Side-chain changes in a minibinder against a SEC-C domain-containing protein

The target was a SEC-C domain-containing protein from a Desulfobulbaceae bacterium.

Target sequence: MVKIGRNEQCPCGSGLKYKKCCLQKHLANKGAPLQPQKISIKDEVAKLQQAAANHEETFKVIGVFIFFSTKEGDAWLLELTDMDAVIVARAGETIEVEINESPETIEVNWSHQFLVKSRVFTTTAYADKTVETYSNYPSASISATIKKLQSRFSSELLDQIHVDPTK

Starting binder sequence: GLNSRLFYRILRTASYLRRYLKENGIKISKDIEKLFDFLERFDEDSSFEEIFKYFLSLTKKLRQELKKRGIPRRIYSYVEIYFLQYL

Modelled complex:
């Protein structure tokens, strides 16, 4: 696939620089829901809730998000840059979560801070500071995912992404 | 190509984020305002890694600021989700 700078010849064969030909077309799409998204977080949460209703153990990573369910029917969505969490199922029962998607953004209303230490998953609720701990959650997989995310970035990028699995 | 599409998506997402903050009455620090302002100075000749690093810094600092103020609702971009899958 050809990479095109703004001042390079346009690949459409018009004889114009990319800036004057195809750039204007790209900018013209700026204000509309312009590109189909390949990933819907709401769709993934729905799949996760179904897995929890079936008491299936699942674990999926998408970007900075972890989607996991347990055999006990619990399911959570986690965010690894700030260690945020929201429960989406408990004991096989779906819990509605506020997730708003637009063509460009995903908005989540997080309910907990989480921490993984010594194979224990701990949550602290934002609303009332209630602390809960779980020994049956995939803490090792969560920790491994956090470490993998950290190893993929240069040290400069890591300074810009606050992922601290040891808090 | 893919880099050009992501570049325009970053600019469009930044515009949506500023609008969201204004429409919800969410004031941001001078430091974050400066990050938004400077982002508009990138062009397609900038390396993708350069603008992406800058954008991640902006979005992360914004989310941390909102978190400190007790605002649990956070906004993420598809650029972050799409690109980070491939790192």
């Amino acid at each position: 696939m050809v990479k095109i700078g703004r001042n390079e010849q346009c690949p459409c064969g018009s004889g114009l620089k990319y800036k004057k030909c195809c750039l204007q077309k790209h900018l013209a799409n700026k204000g509309a829901p312009l590109q189909p998204q390949k990933i819907s977080i709401k769709d993934e949460v729905a799949k996760l809730q179904q897995a929890a209703a079936n008491h299936e153990e699942t674990f999926k990573v998408i970007g900075v998000f972890i989607f996991f369910s347990t055999k006990e029917g619990d399911a959570w969505l986690l965010e690894l840059t700030d260690m945020d969490a929201v429960i989406v199922a408990r004991a096989g029962e779906t819990i509605e979560v506020e997730i708003n998607e637009s063509p460009e953004t995903i908005e989540v209303n997080w309910s907990h801070q989480f921490l993984v230490k010594s194979r224990v998953f701990t949550t602290t609720a934002y609303a009332d500071k209630t602390v809960e701990t779980y020994s049956n959650y995939p803490s090792a997989s969560i920790s491994a995912t956090i470490k993998k995310l950290q190893s993929r970035f240069s040290s400069e990028l890591l300074d810009q992404i606050h992922v601290d699995p040891t808090k | 190509g893919l880099n050009s599409r992501l570049f325009y998506r970053i600019l469009r997402t930044a515009s949506y984020l500023r609008r969201y903050l204004k429409e919800n009455g969410i004031k941001i620090s001078k430091d974050i305002e400066k990050l938004f302002d400077f982002l508009e100075r990138f062009d397609e000749d900038s390396s993708f890694e350069e603008i992406f690093k800058y954008f991640l810094s902006l979005t992360k600092k914004l989310r941390q600021e909102l978190k400190k103020r007790g605002i649990p609702r956070r906004i993420y971009s598809y650029v972050e989700i799409y690109f980070l899958q491939y790192l």

All structures and outcomes below were computed rather than measured, so they are plausible predictions that remain unverified.

1. Y8F+R63K+K67E decreased predicted affinity relative to the starting binder, and the design could not be placed reliably on the target. Binder Y8 had rested against target H26 and L27, while R63 had only grazed the surface. Binder K67 had formed a salt bridge with target D84 and hydrogen bonds to Q113, Y126 and the D82 backbone. A glutamate there was probably repelled by the aspartates, although its effect was not isolated.

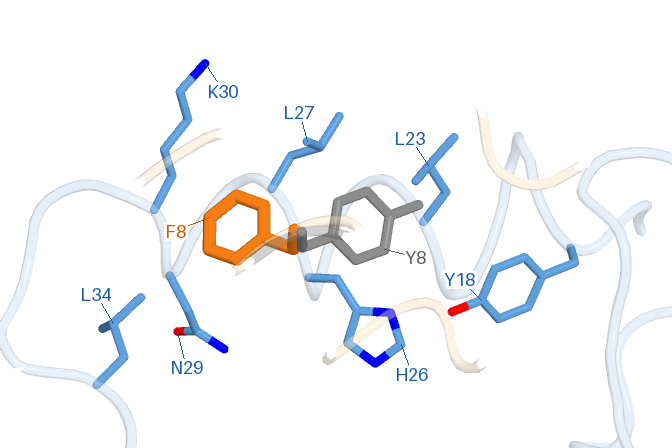
Y8F laid onto the earlier pose near target H26 and L27, with the old side chain gray, the new one orange and target residues blue. The close-ups each come from a single predicted structure, whose polar contacts are dashed; only those that persist from model to model count as bonds in the text.

2. Y78A was expected to hurt badly. In the starting binder, Y78 lay against target Q37 and the stretch from P103 to I106, hydrogen bonding to Q37 and E101. The alanine design had no dependable pose, possibly because a methyl group could neither cover that surface nor reach the polar partners.

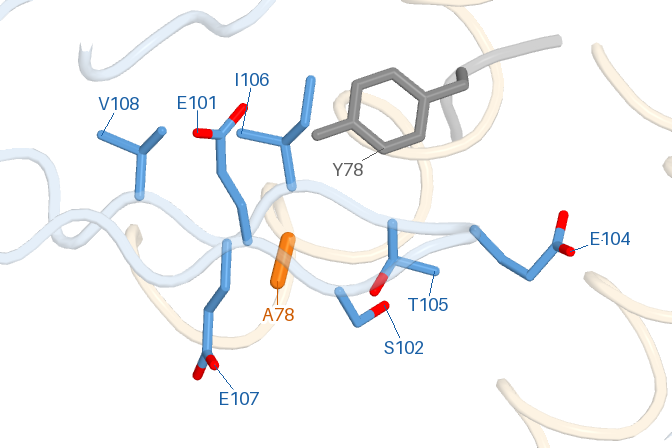
Y78A laid onto the earlier pose, beside target E101, E104, T105 and I106.

3. With R12K+R63K+Y76W, predicted affinity decreased and the binding mode became uncertain. Binder R12 had paired with target E104, and R63 had made little contact. Binder Y76 had fitted against target F65, E79 and W110, with a hydrogen bond to W110. Tryptophan is bulkier and lacks the hydroxyl, so it may have fitted poorly, but either lysine could also have contributed.

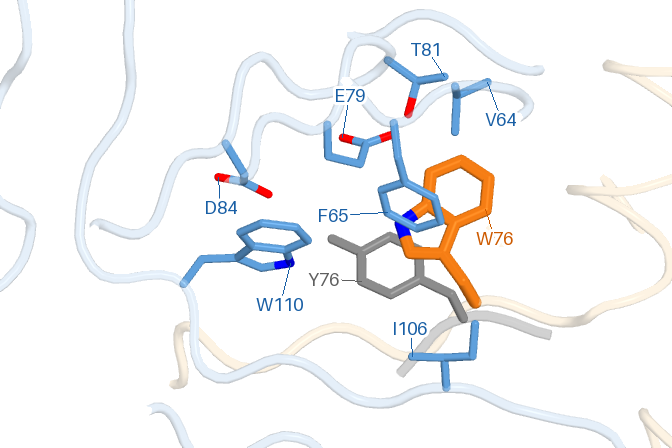
Y76W among target F65, E79, I106 and W110.

4. R74I+I75R+Y76I was expected to hurt, and gave no trustworthy complex. These binder residues had formed a strand paired with the backbone of target I106 and V108. Their side chains had supplied, in order, a salt bridge to target D84, contact with T105 and aromatic packing on F65 and W110. Replacing all three may have removed too much support from the pairing.

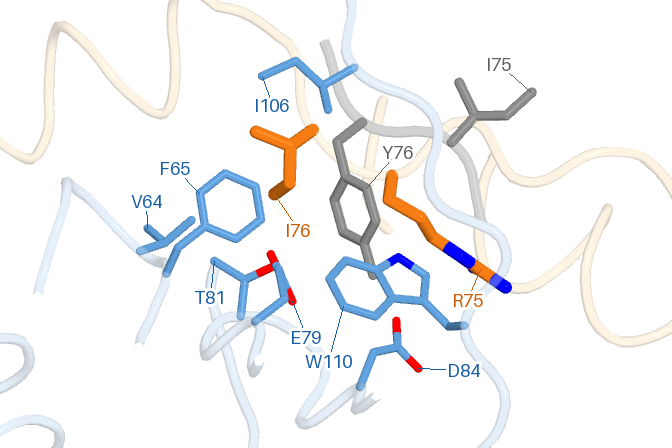
Y76I and I75R, with target F65, E79, I106 and W110.

5. R5N decreased predicted affinity sharply, leaving the binder without a reliable placement. R5, in the binder's first helix, had made no consistent contact with the target, so the contacts did not explain the loss. Asparagine's poor helix propensity was one possible cause.

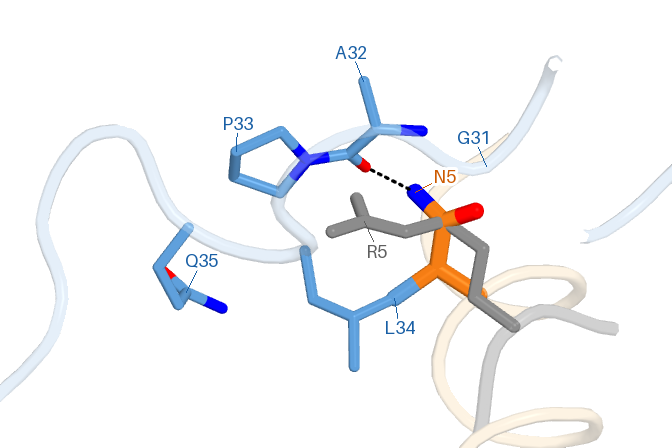
R5N near target P33, L34 and Q35.

6. Predicted affinity decreased with P72D+R74H, so the starting binder remained the current lead. Binder P72, in the loop before the strand, had made a backbone hydrogen bond with target W110, and binder R74 had paired with target D84. The new contacts could not be assigned with confidence. Extra negative charge near target D82 and D84 may have been unfavorable, though neither change was tried alone.

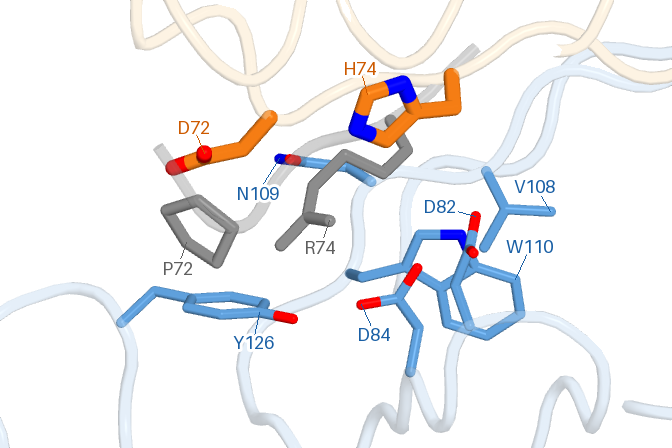
P72D and R74H, with target D82, D84, W110 and Y126.

7. Y16V+P72K increased predicted affinity greatly and became the current lead. In the first helix, binder V16 touched target E104 as the tyrosine had. Binder K72 kept the backbone pairing with target W110 and added hydrogen bonds to N109 and the W110 backbone, plus contact with Y126. Elsewhere, binder R74 gained a salt bridge to target D82, and binder Y78 a hydrogen bond to the target I41 backbone. The contacts suggested that the long, flexible lysine mattered more, but the gain belonged to the pair.

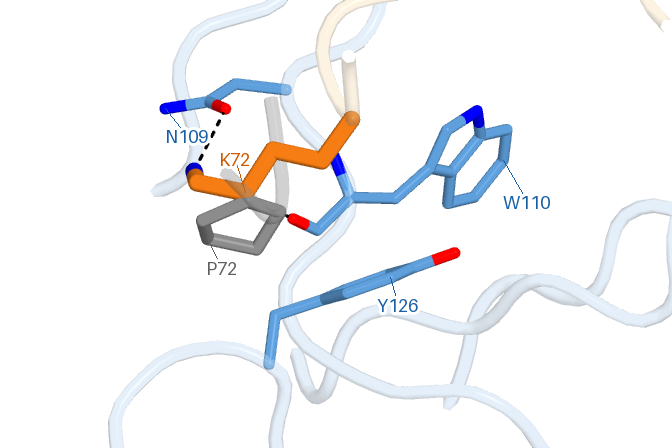
P72K beside target N109, W110 and Y126.

8. Q64K+R74L+I81V was expected to help, and all three changes were carried forward. Binder position 64 had no lasting contact before or after. L74 gave up the salt bridges to target D82 and D84 but kept the V108 backbone pairing and the packing on W110. Binder K67 meanwhile recovered its bonds to target D84 and Y126, perhaps because the arginine no longer competed for that acidic patch. Binder V81 stayed on target F65 while trading I62 for I106, and binder L84 picked up target L149.

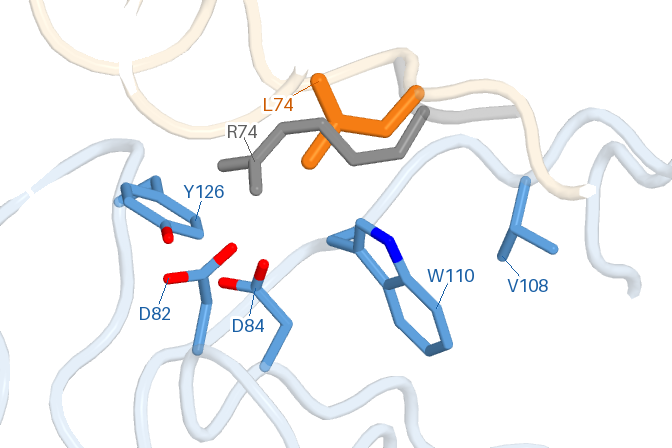
R74L with target D82, D84, V108 and W110.

9. L35M+K61R left predicted affinity essentially unchanged and was not kept. Neither binder position, in the second and third helices respectively, had engaged the target steadily. Both new side chains only brushed target L158, which was presumably too little to matter.

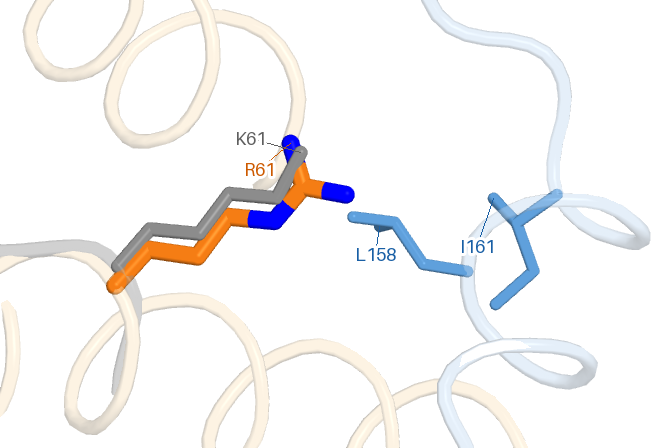
K61R near target L158 and I161.

10. A large decrease in predicted affinity followed E80V, and no convincing pose emerged. E80, in the binder's fourth helix, had only skimmed target G63 and V64, so lost contacts could hardly account for it. A beta-branched valine may have disturbed the helix that presented Y78 and V81 to the target.

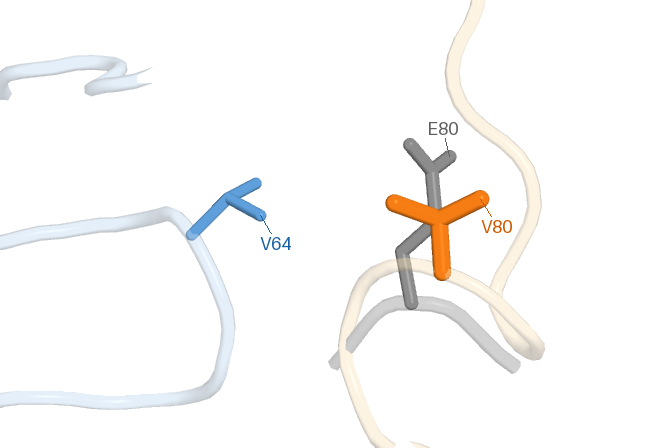
E80V next to target V64.

11. Y8M+Y82W was expected to neither help nor hurt, and the current lead stayed. Binder Y8 had no stable contact by this stage, whereas M8 reached target Y18 and L23. Binder W82 still lay against target I39 but lost the tyrosine's hydrogen bond to that backbone. The gain and loss may have cancelled, or both may have been minor.

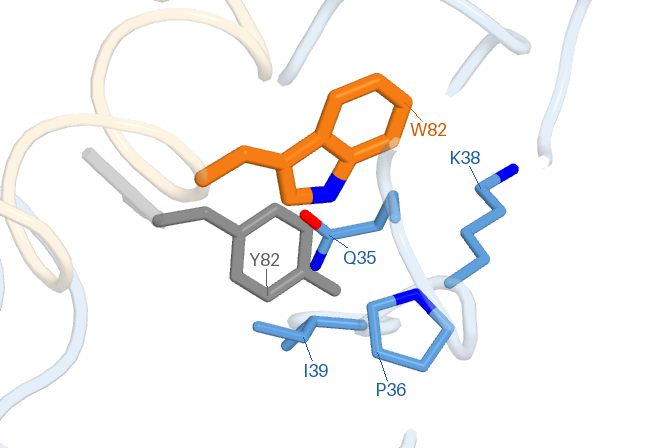
Y82W beside target P36, K38 and I39.

12. R41K+E44F+L74I decreased predicted affinity steeply, with no reliable complex to inspect. Binder R41 had hydrogen bonded to the backbone of target P165, while binder E44 had no steady partner. Binder L74 had paired with target V108 and leaned on W110. Altered branching in the strand, a shorter reach at 41 or an exposed phenylalanine could each have been responsible.

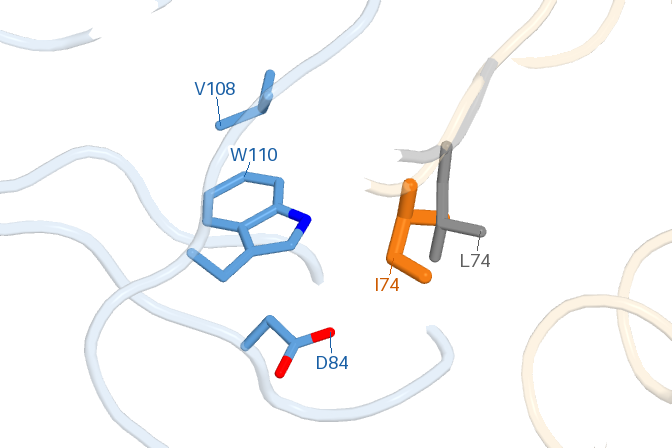
L74I with target D84, V108 and W110.

13. K60L produced a large increase in predicted affinity and became the current lead. The lysine, in the binder's third helix, had made only glancing contact with target T81, whereas leucine settled against it. With target F153 and L157 nearby, the site probably suited a nonpolar side chain better than a charge that was costly to bury. Farther away, binder L2 and L17 gained contacts with target L34 and T105 respectively, while binder K53 left target L157, suggesting some reseating of the binder.

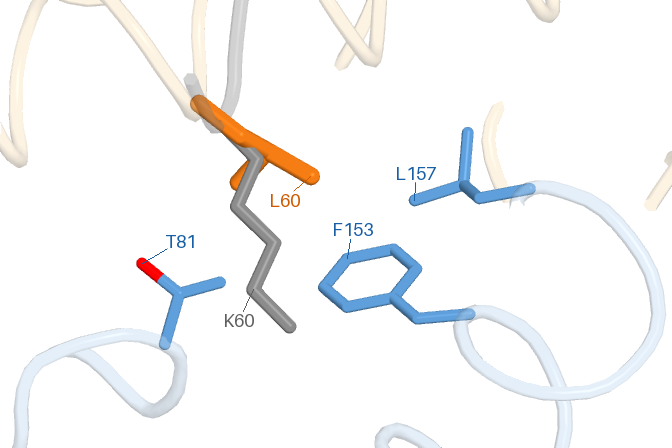
K60L among target T81, F153 and L157.

14. Predicted affinity held about level with Y78K, which was not adopted. Like the tyrosine, binder K78 ran along target E104, T105 and I106 and kept the backbone bond to E104. It lost contact with target I41, but replaced the hydrogen bond to E101 with a salt bridge and bonded to the S102 backbone. Taken with Y78A, this suggested that length and a polar tip mattered more than the ring.

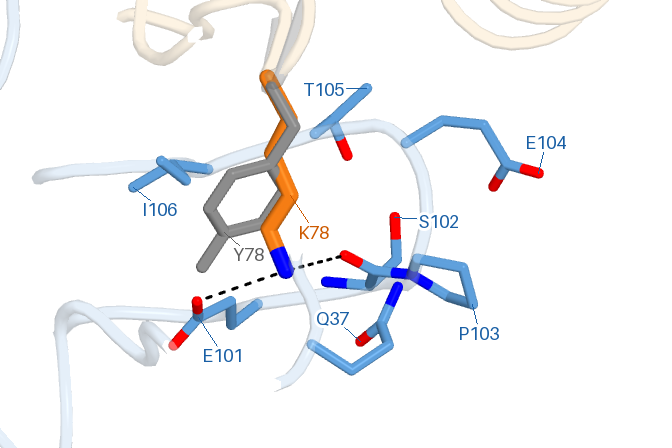
Y78K with the old binder laid onto the new pose, near target E101, S102, E104 and I106.

15. R5H+K61R made no appreciable difference to predicted affinity and was dropped. Binder R5 now rested on target L34, and histidine kept that contact while adding L27, apparently to little effect. Binder position 61 had no consistent partner as either lysine or arginine.

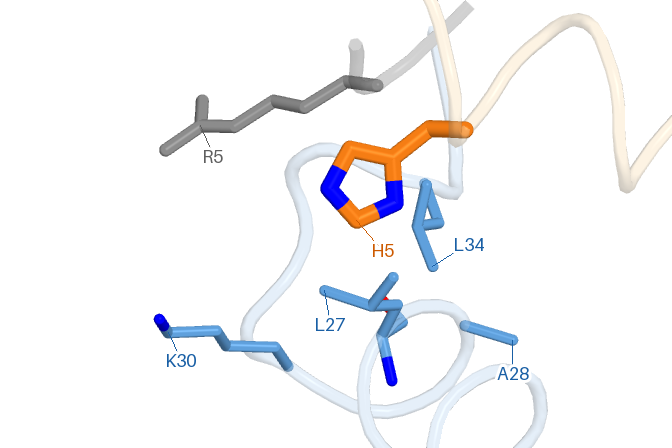
R5H near target L27, K30 and L34.

16. Y54W was expected to be neutral, and the current lead was retained. Y54, in the binder's third helix, had no persistent contact, while tryptophan reached target V163. Binder K53 and L87 also gained contact with target L157, so extra packing alone did not guarantee higher predicted affinity.

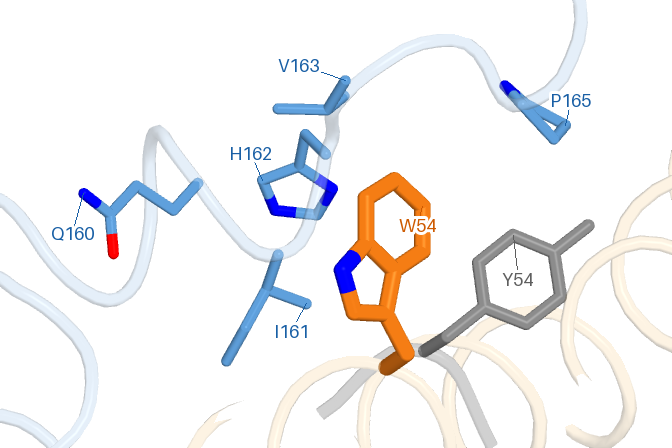
Y54W beside target I161, H162 and V163.

The best overall was design 13, which carried Y16V+K60L+Q64K+P72K+R74L+I81V and had a confidently modelled interface, with far higher predicted affinity than the start.

Final binder sequence: GLNSRLFYRILRTASVLRRYLKENGIKISKDIEKLFDFLERFDEDSSFEEIFKYFLSLTLKLRKELKKRGIKRLIYSYVEVYFLQYL

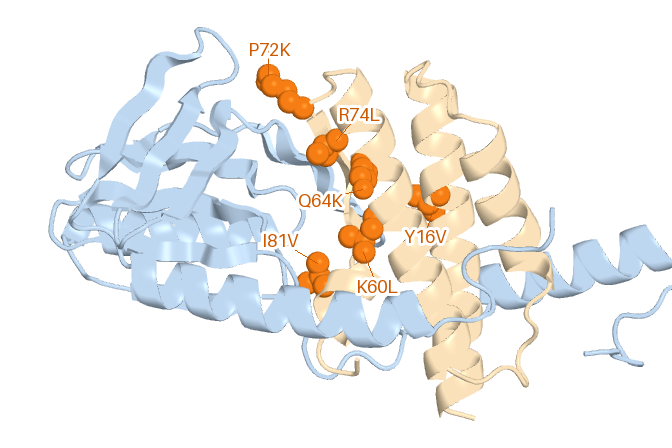
The final complex, with the target pale blue, the binder pale orange and side chains that differ from the start as orange spheres.

Against this target, the predictions favored a binder whose residues 72 to 76 paired with the backbone of target I106, V108 and W110. Along that segment, the best design had a hydrogen-bonding lysine at 72, an arginine at 73 facing target E98, a leucine at 74 on target W110 and a tyrosine at 76 against target F65, E79 and W110. K72 and L74 were supported only as parts of combined changes. Binder R12 and K67 supplied positive charge opposite target E104 and D84.

The clearest single-position preferences were leucine over lysine at binder 60, against target T81, and a long side chain with a polar tip at binder 78, where tyrosine or lysine could reach target E101. Binder L56, V81, L84 and L87 added nonpolar contacts around target F65 and F153.

The predictions disfavored alanine at binder 78, asparagine at 5 and valine at 80, the last two being helix positions with little or no contact when tried. They also disfavored combinations that put an acidic residue at 67 or 72, replaced Y76 or placed isoleucine at 74. New peripheral contacts from binder positions 8, 35, 54 and 61 brought no clear predicted gain.